User: The target is a carrier domain-containing protein from the FCB group.

Target sequence: MFCAPDMIPSAPIAGTARSRGLPLFSPERRSASMSAYSYLAEVLTDKYDVDGDKIRPEATLADLGLDSLMVVEFLFDVEDEFDIEVPDDRAKFETLNEAATLIDELIEAKGD

Starting nanobody, numbered sequentially: EVQLVESGGGLVQAGGSLRLSCVASGITIGNNYMAWYRQPPGNERDWVATIHRDLTYYADSVKGRFTVSRDNAKNTLYLQMNSLEPEDTATYYCWDGNYQIWGQGTLVTVSS

Co-folded model of the target and the binder:
């Protein structure tokens, strides 16, 4: 009963790879790397008082109730925490998952 | 290898109960941000429940019927599903936000 291969969300893009989706948990990658996502979620809850039931990878900052000033402060908190700079032309993420992915990429590039 | 493996899915009659397990390997789930999602046939993946530390949150459609919990000694996340309805039919996925990894999914079919 192991239907692992259909893990691909049909969201076509997703790892689109193959219908069996190899976005899958390919072990040969550095799958043990931690993501900034947990930091984003904790700051939103602890500092910005966002309701925890709204914090999900598909949520946008607007969904979470942050106004424009709060978004600016949030990004500064993130940049300070990870010692990164988010380029203006890349600060166009919509969801927390997209934000975390971008931040993870910037952290990885910095460690190079 | 970092992996999440769900189990416990199956066919159950409406009104019944089922308990899903998500066993993690290669990481310690501890107090991580973890969630259950589900993907009904032909539909997008929907959020079901989140746990972080000792805080839990639920989608409105499952409140009072589903309970998320974890057992750190077994490195396992659980979803107890009571009072199941045909609309709960879906593949259920475990997600760890600290590593941004998904399990392979376990199918739950609720018959009327």
């Amino acid at each position: 009963m192991f239907c692992a291969p259909d893990m691909i969300p049909s969201a076509p893009i997703a790892g689109t790879a193959r219908s069996r989706g190899l976005p899958l948990f390919s072990p040969e990658r550095r799958s043990a790397s931690m993501s900034a996502y947990s930091y984003l979620a904790e700051v939103l809850t602890d500092k910005y008082d966002v309701d925890g039931d709204k914090i999900r990878p598909e949520a946008t900052l607007a969904d979470l109730g942050l106004d424009s000033l709060m978004v600016v402060e949030f990004l500064f908190d993130v940049e300070d925490e990870f010692d990164i700079e988010v380029p203006d032309d890349r600060a166009k993420f919509e969801t927390l998952n997209e934000a975390a992915t971008l931040i993870d990429e910037l952290i990885e590039a910095k460690g190079d | 290898e970092v992996q999440l493996v769900e189990s416990g899915g199956g066919l159950v009659q409406a009104g019944g109960s089922l308990r899903l397990s998500c066993v993690a390997s290669g990481i310690t789930i501890g107090n991580n941000y973890m969630a259950w999602y589900r993907q009904p046939p032909g539909n997008e993946r929907d959020w079901v429940a989140t746990i972080h530390r000792d805080l839990t949150y639920y989608a409105d459609s499952v409140k009072g019927r589903f309970t998320v919990s974890r057992d750190n000694a077994k490195n396992t996340l659980y979803l107890q599903m009571n009072s199941l309805e045909p609309e709960d039919t879906a593949t259920y996925y475990c997600w760890d936000g600290n590593y941004q990894i998904w399990g392979q999914g376990t199918l739950v079919t609720v018959s009327s």

Advisor: All structures and outcomes here are computed predictions, not measurements.

User: The binder's Tyr33, in CDR1, rests on target Ala41, and its Asn98, in CDR3, forms a backbone hydrogen bond with target Ser35. Does Y33L with N98T compromise recognition of the target?

Advisor: Yes, predicted recognition is badly compromised. The mutant finds no reliable placement, and either mutation could be responsible.

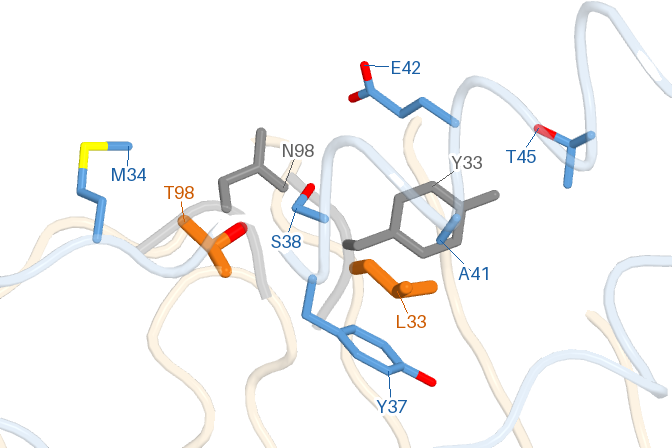
Y33L and N98T near target Tyr37, Ser38 and Ala41, with old side chains gray, new ones orange and target residues blue. Each close-up shows one of several predicted models, with close polar atoms joined by dashes; the description keeps to bonds found in a majority of the models.

User: The binder's Tyr57, in CDR2, lies against target Gly52 and Asp53, while its Gln100, in CDR3, hydrogen-bonds to target Ser35 and touches target Tyr37. Is binding lost with Y57I and Q100R?

Advisor: Yes, predicted binding declines sharply. No convincing complex forms, perhaps because a flat ring is removed or a long, charged side chain added.

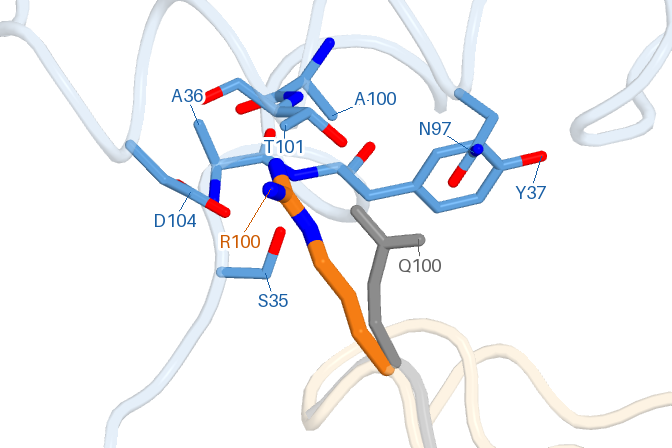
Q100R near target Ser35, Tyr37 and Asp104.

User: The binder's His52, in CDR2, touches and hydrogen-bonds to target Glu42. Does H52F make this binder stickier?

Advisor: Yes, it is predicted to be stickier, and becomes the current lead. Phe52 meets Glu42 without the hydrogen bond. The binder shifts, its Tyr33 reaching target Ile55 and its Arg53 forming a salt bridge with target Asp46. The nonpolar ring may favor a seating that allows these contacts.

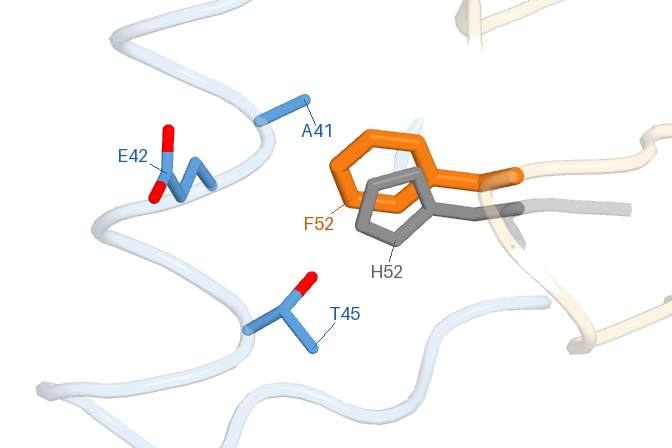
H52F beside target Ala41, Glu42 and Thr45.

User: R53L replaces that CDR2 arginine, and Y57S replaces the ring on target Gly52 and Asp53. Is this mutant stronger or weaker than the current lead?

Advisor: Much weaker, by prediction. It has no dependable position on the target. Leucine cannot form a salt bridge and serine offers little surface, so both may contribute.

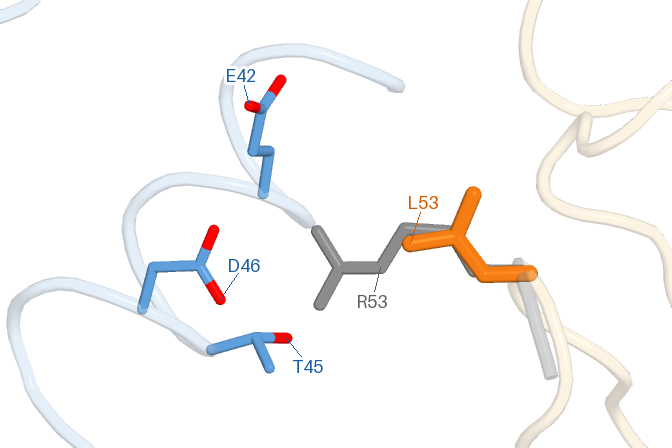
R53L near target Glu42, Thr45 and Asp46.

User: The binder's Phe52 sits on target Glu42, and its Gln100 on target Ser35 and Tyr37. Does F52Y with Q100K compromise recognition?

Advisor: Yes, modelled recognition suffers greatly, and the complex becomes uncertain. Both mutants with a positive charge at 100 fare poorly, but each carries a second mutation.

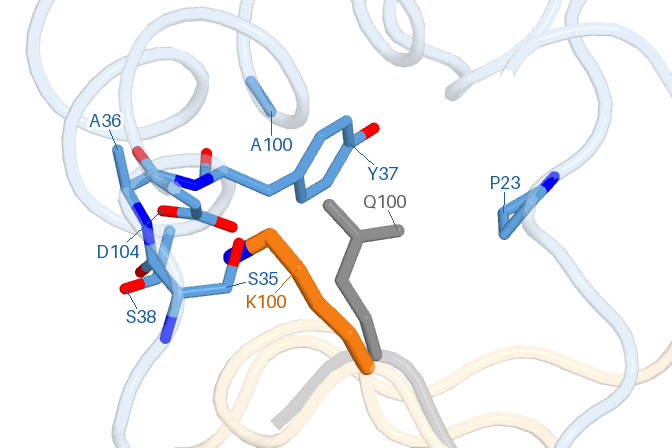
Q100K near target Ser35, Tyr37 and Asp104.

User: In CDR3, Asn98 bonds to the backbone of target Ser35 and touches target Ser38, while Tyr99 covers target Ala32, Ser33 and Met34. Is binding lost with N98D and Y99M?

Advisor: No, predicted binding improves, and the current lead takes on both mutations. Asp98 hydrogen-bonds to both serines, plausibly because a carboxylate readily accepts such bonds, while Met99 makes no lasting contact. The binder moves: its Phe52 gains target Ala41 as its Tyr33 leaves it, and its Gln100 bonds to target Thr101 instead of Ser35. Neither mutation can take sole credit.

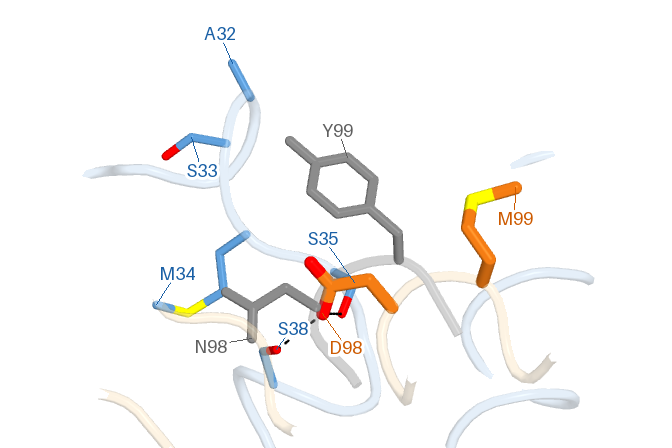
N98D and Y99M near target Met34, Ser35 and Ser38.

User: The binder's Tyr33 now touches target Tyr37, Ile55 and Pro57, hydrogen-bonding to the Ile55 backbone, and its Arg53 pairs with target Asp46. Do Y33W and R53Q make it stickier?

Advisor: No, it is predicted to be far less sticky. No clear binding arrangement emerges, possibly because the tyrosine hydroxyl and the positive charge disappear together.

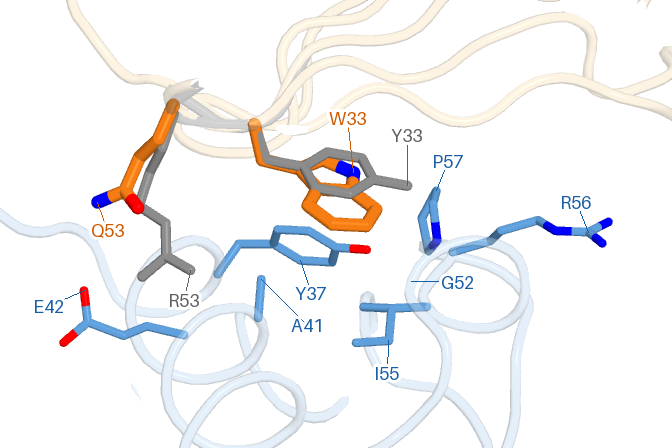
Y33W and R53Q near target Tyr37, Glu42 and Ile55.

User: The binder's Leu55, in CDR2, only grazes target Thr45, and its Gln100 bonds to target Thr101. Is the mutant with L55G and Q100L stronger or weaker than the current lead?

Advisor: Stronger, in the predictions, and both mutations are carried forward. Gly55 has no persistent contact, while Leu100 nestles against target Tyr37, Ala100 and Thr101. The ring and methyl groups there probably suit a nonpolar side chain, though the glycine may also help.

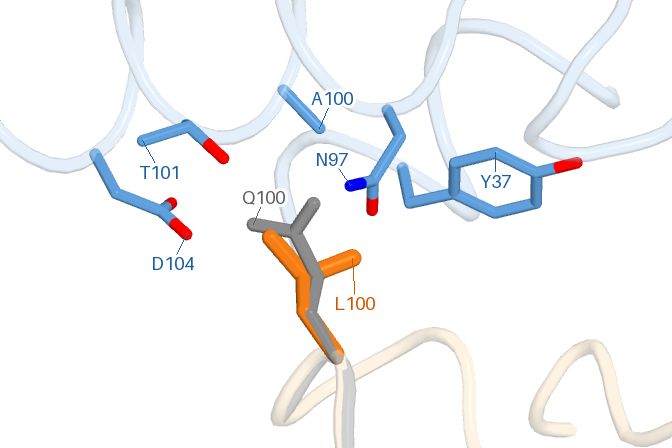
Q100L beside target Tyr37, Ala100 and Thr101.

User: Y33I replaces the ring on target Tyr37, Ile55 and Pro57, and L100A shortens that new leucine. Does the pair compromise recognition?

Advisor: Yes, predicted recognition is severely compromised. In a shifted complex, the binder's Ile33 retains only target Tyr37, and its residue 100 merely brushes target Ser35. Both replacements seem too small to cover their patches.

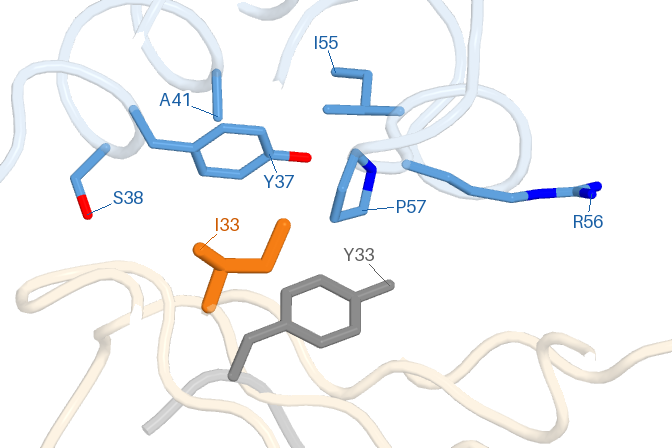
Y33I near target Tyr37, Ile55 and Pro57.

User: The binder's Phe52 spans target Ser38, Ala41 and Glu42, and its Leu100 meets target Tyr37, Ala100 and Thr101. Is binding lost with F52Y and L100F?

Advisor: Yes, computed binding drops steeply, with no trustworthy placement. Both side chains grow, so crowding is possible, but neither can be singled out.

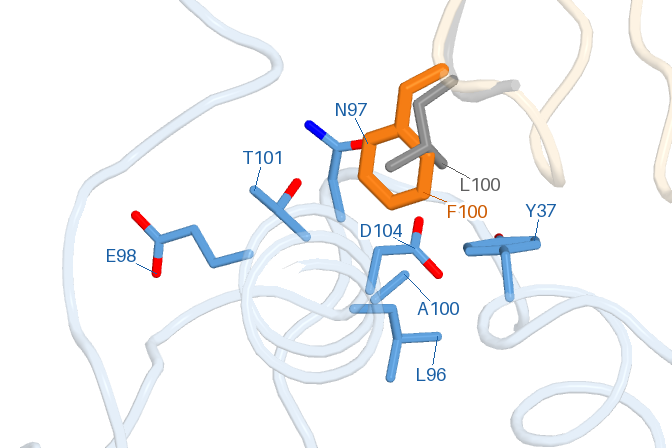
L100F near target Tyr37, Ala100 and Thr101.

User: The binder's Tyr33 bonds to the backbone of target Ile55, and its Gly97, in CDR3, lightly touches target Ser35 and Tyr37. Do Y33W and G97S make it stickier?

Advisor: No, far less sticky, by prediction. Trp33 contacts target Ser38, Ala41, Thr45 and Ile55 without the backbone bond, and Ser97 bonds to target Ser38. The added bulk seems to displace the binder, whose Phe52 leaves Ser38 and Ala41 while its Arg53 loses target Asp46.

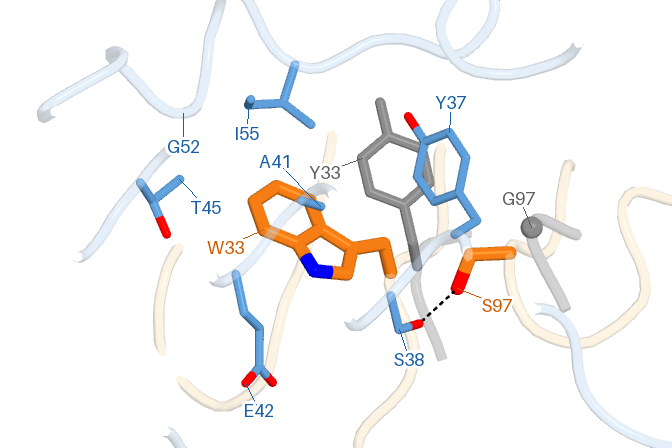
Y33W and G97S near target Ser38, Ala41 and Ile55.

User: Y57F alters the ring on target Gly52 and Asp53, and L100E replaces the leucine on target Tyr37, Ala100 and Thr101. Is this mutant stronger or weaker than the current lead?

Advisor: Its predicted binding is much weaker. The binder shifts, but its Phe57 keeps both contacts. Its Glu100 bonds to target Thr101, loses target Tyr37 and lies near target Asp104, where like charges probably repel.

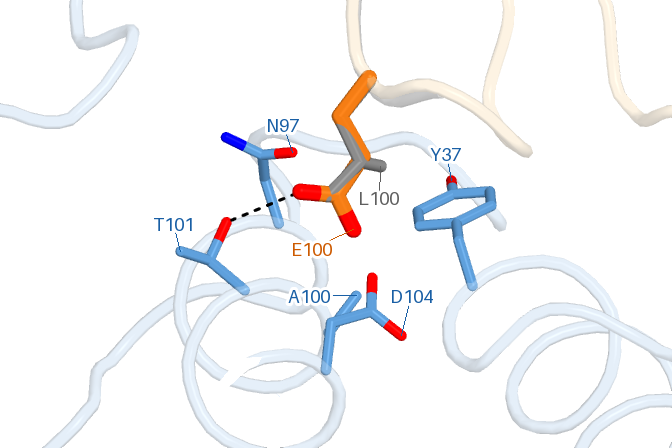
L100E near target Tyr37, Thr101 and Asp104.

User: The binder's Gly97 skims target Ser35 and Tyr37, and its Asp98 bonds to target Ser35 and Ser38. Does G97S with D98A compromise recognition?

Advisor: Yes, modelled recognition is compromised. The binder shifts and its Ser97 bonds to both serines, while its Ala98 hardly reaches Ser35. The new bonds apparently fall short of replacing the original arrangement.

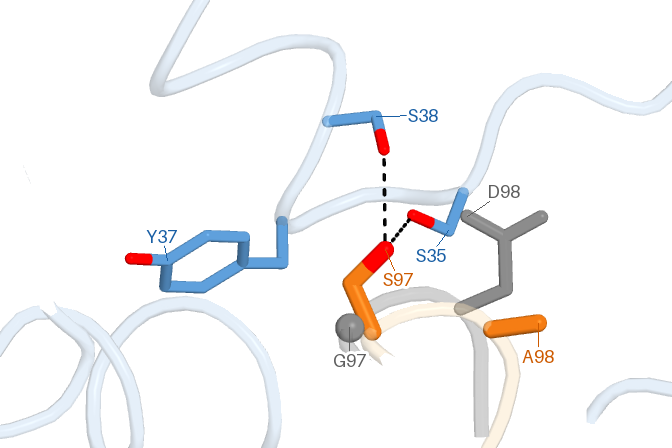
G97S and D98A near target Ser35, Tyr37 and Ser38.

User: The binder's Tyr57 covers target Gly52 and Asp53. Is binding lost with Y57A alone?

Advisor: Yes, predicted binding falls drastically, and no credible complex remains. Glycine leaves the target's backbone exposed, and a broad ring can probably lie against it as a methyl group cannot.

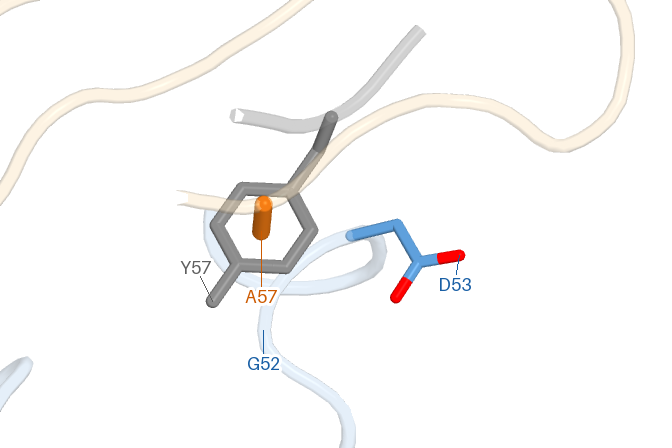
Y57A beside target Gly52 and Asp53.

User: The binder's Arg53 now forms salt bridges with target Glu42 and Asp46, and its Leu100 touches target Tyr37, Ala100 and Thr101. Do R53H and L100I make it stickier?

Advisor: No, it is expected to be much less sticky. His53, shorter and mostly neutral, scarcely reaches Glu42, and Ile100 keeps only target Ala100. The binder's Tyr33 also loses target Pro57. Both lost charge and altered branching could matter.

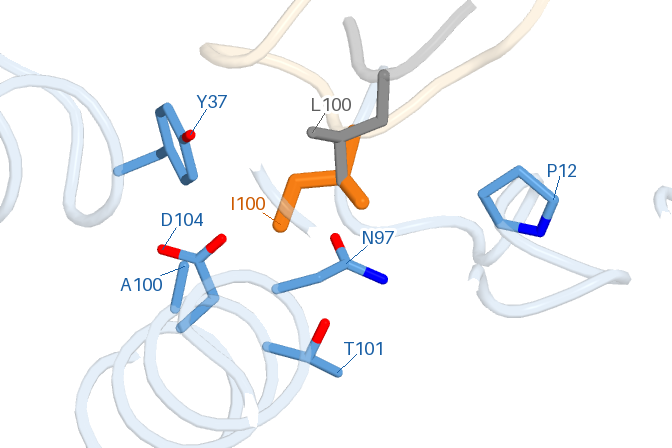
L100I near target Tyr37, Ala100 and Thr101.

User: The binder's Gly97 sits lightly against target Ser35 and Tyr37. Is the single mutant G97S stronger or weaker than the current lead?

Advisor: Far weaker, as modelled. Ser97 touches target Tyr37 and bonds to target Ser38, but the binder shifts and its Asp98 loses both serine bonds. Ser97 may compete with Asp98, which would fit the milder decline with alanine at 98. This mutation could also account for the loss alongside Y33W.

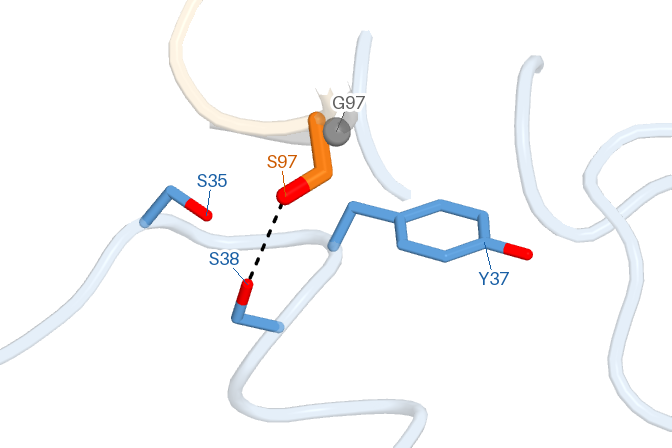
G97S beside target Ser35, Tyr37 and Ser38.

User: Does Y57F alone, on the ring against target Gly52 and Asp53, compromise recognition?

Advisor: No, predicted recognition is essentially unaffected, and the current lead keeps its tyrosine. Phe57 makes the same contacts, suggesting that the ring matters and the hydroxyl does not. That points to L100E as the cause of their joint decline.

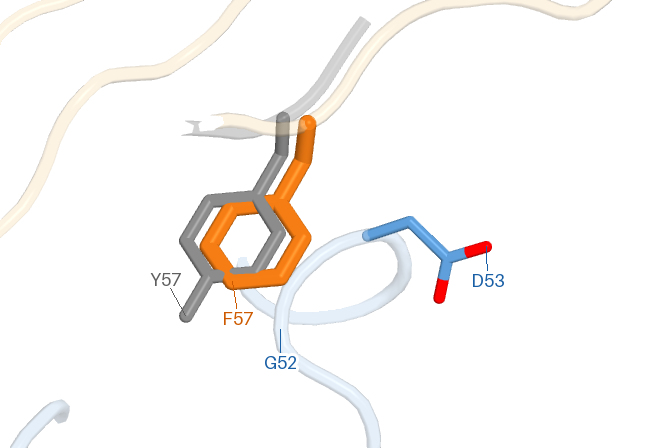
Y57F beside target Gly52 and Asp53.

User: The binder's Phe52 rests on target Ser38, Ala41 and Glu42. Is binding lost with F52S?

Advisor: Yes, predicted binding declines greatly. Ser52 holds no stable contact, and the binder moves, its Tyr33 trading target Ile55 and Pro57 for Ala41 and its Arg53 losing target Asp46. The ring probably helps position these neighbors.

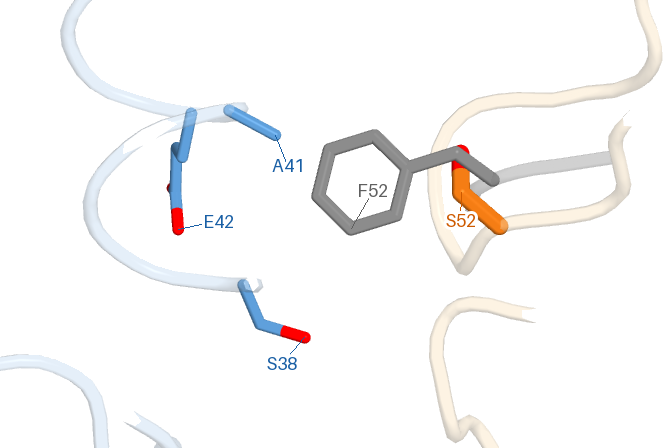
F52S beside target Ser38, Ala41 and Glu42.

User: Which design comes out best, and what does this target want?

Advisor: The best carries H52F, L55G, N98D, Y99M and Q100L. It is predicted to bind far better than the starting nanobody, with a confidently modelled interface.

Final sequence: EVQLVESGGGLVQAGGSLRLSCVASGITIGNNYMAWYRQPPGNERDWVATIFRDGTYYADSVKGRFTVSRDNAKNTLYLQMNSLEPEDTATYYCWDGDMLIWGQGTLVTVSS

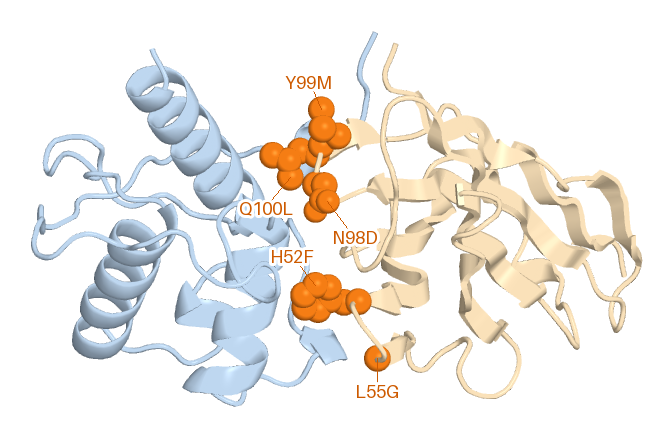
The final complex, with the target pale blue, the binder pale orange and side chains that differ from the start as orange spheres.

The predictions favor three aromatic side chains on the binder: Tyr33 against target Tyr37, Ile55 and Pro57, Phe52 on the helix bearing target Ala41, and tyrosine or phenylalanine at 57 over target Gly52 and Asp53. They also favor Arg53 facing acidic target Glu42 and Asp46, Asp98 bonding to target Ser35 and Ser38, and Leu100 on the patch around target Tyr37, although those preferences rest on paired mutations.

Untested binder residues complete the interface. Trp95 meets target Tyr37 and Pro57, while in the framework Tyr37 bonds to target Glu58, Trp47 lies on target Asp53 and Arg56, Arg45 touches target Ala4, and Trp102 touches target Met7.

The predictions argue against small side chains at binder positions 52 and 57, serine in place of Gly97, and a negative charge at 100 near target Asp104.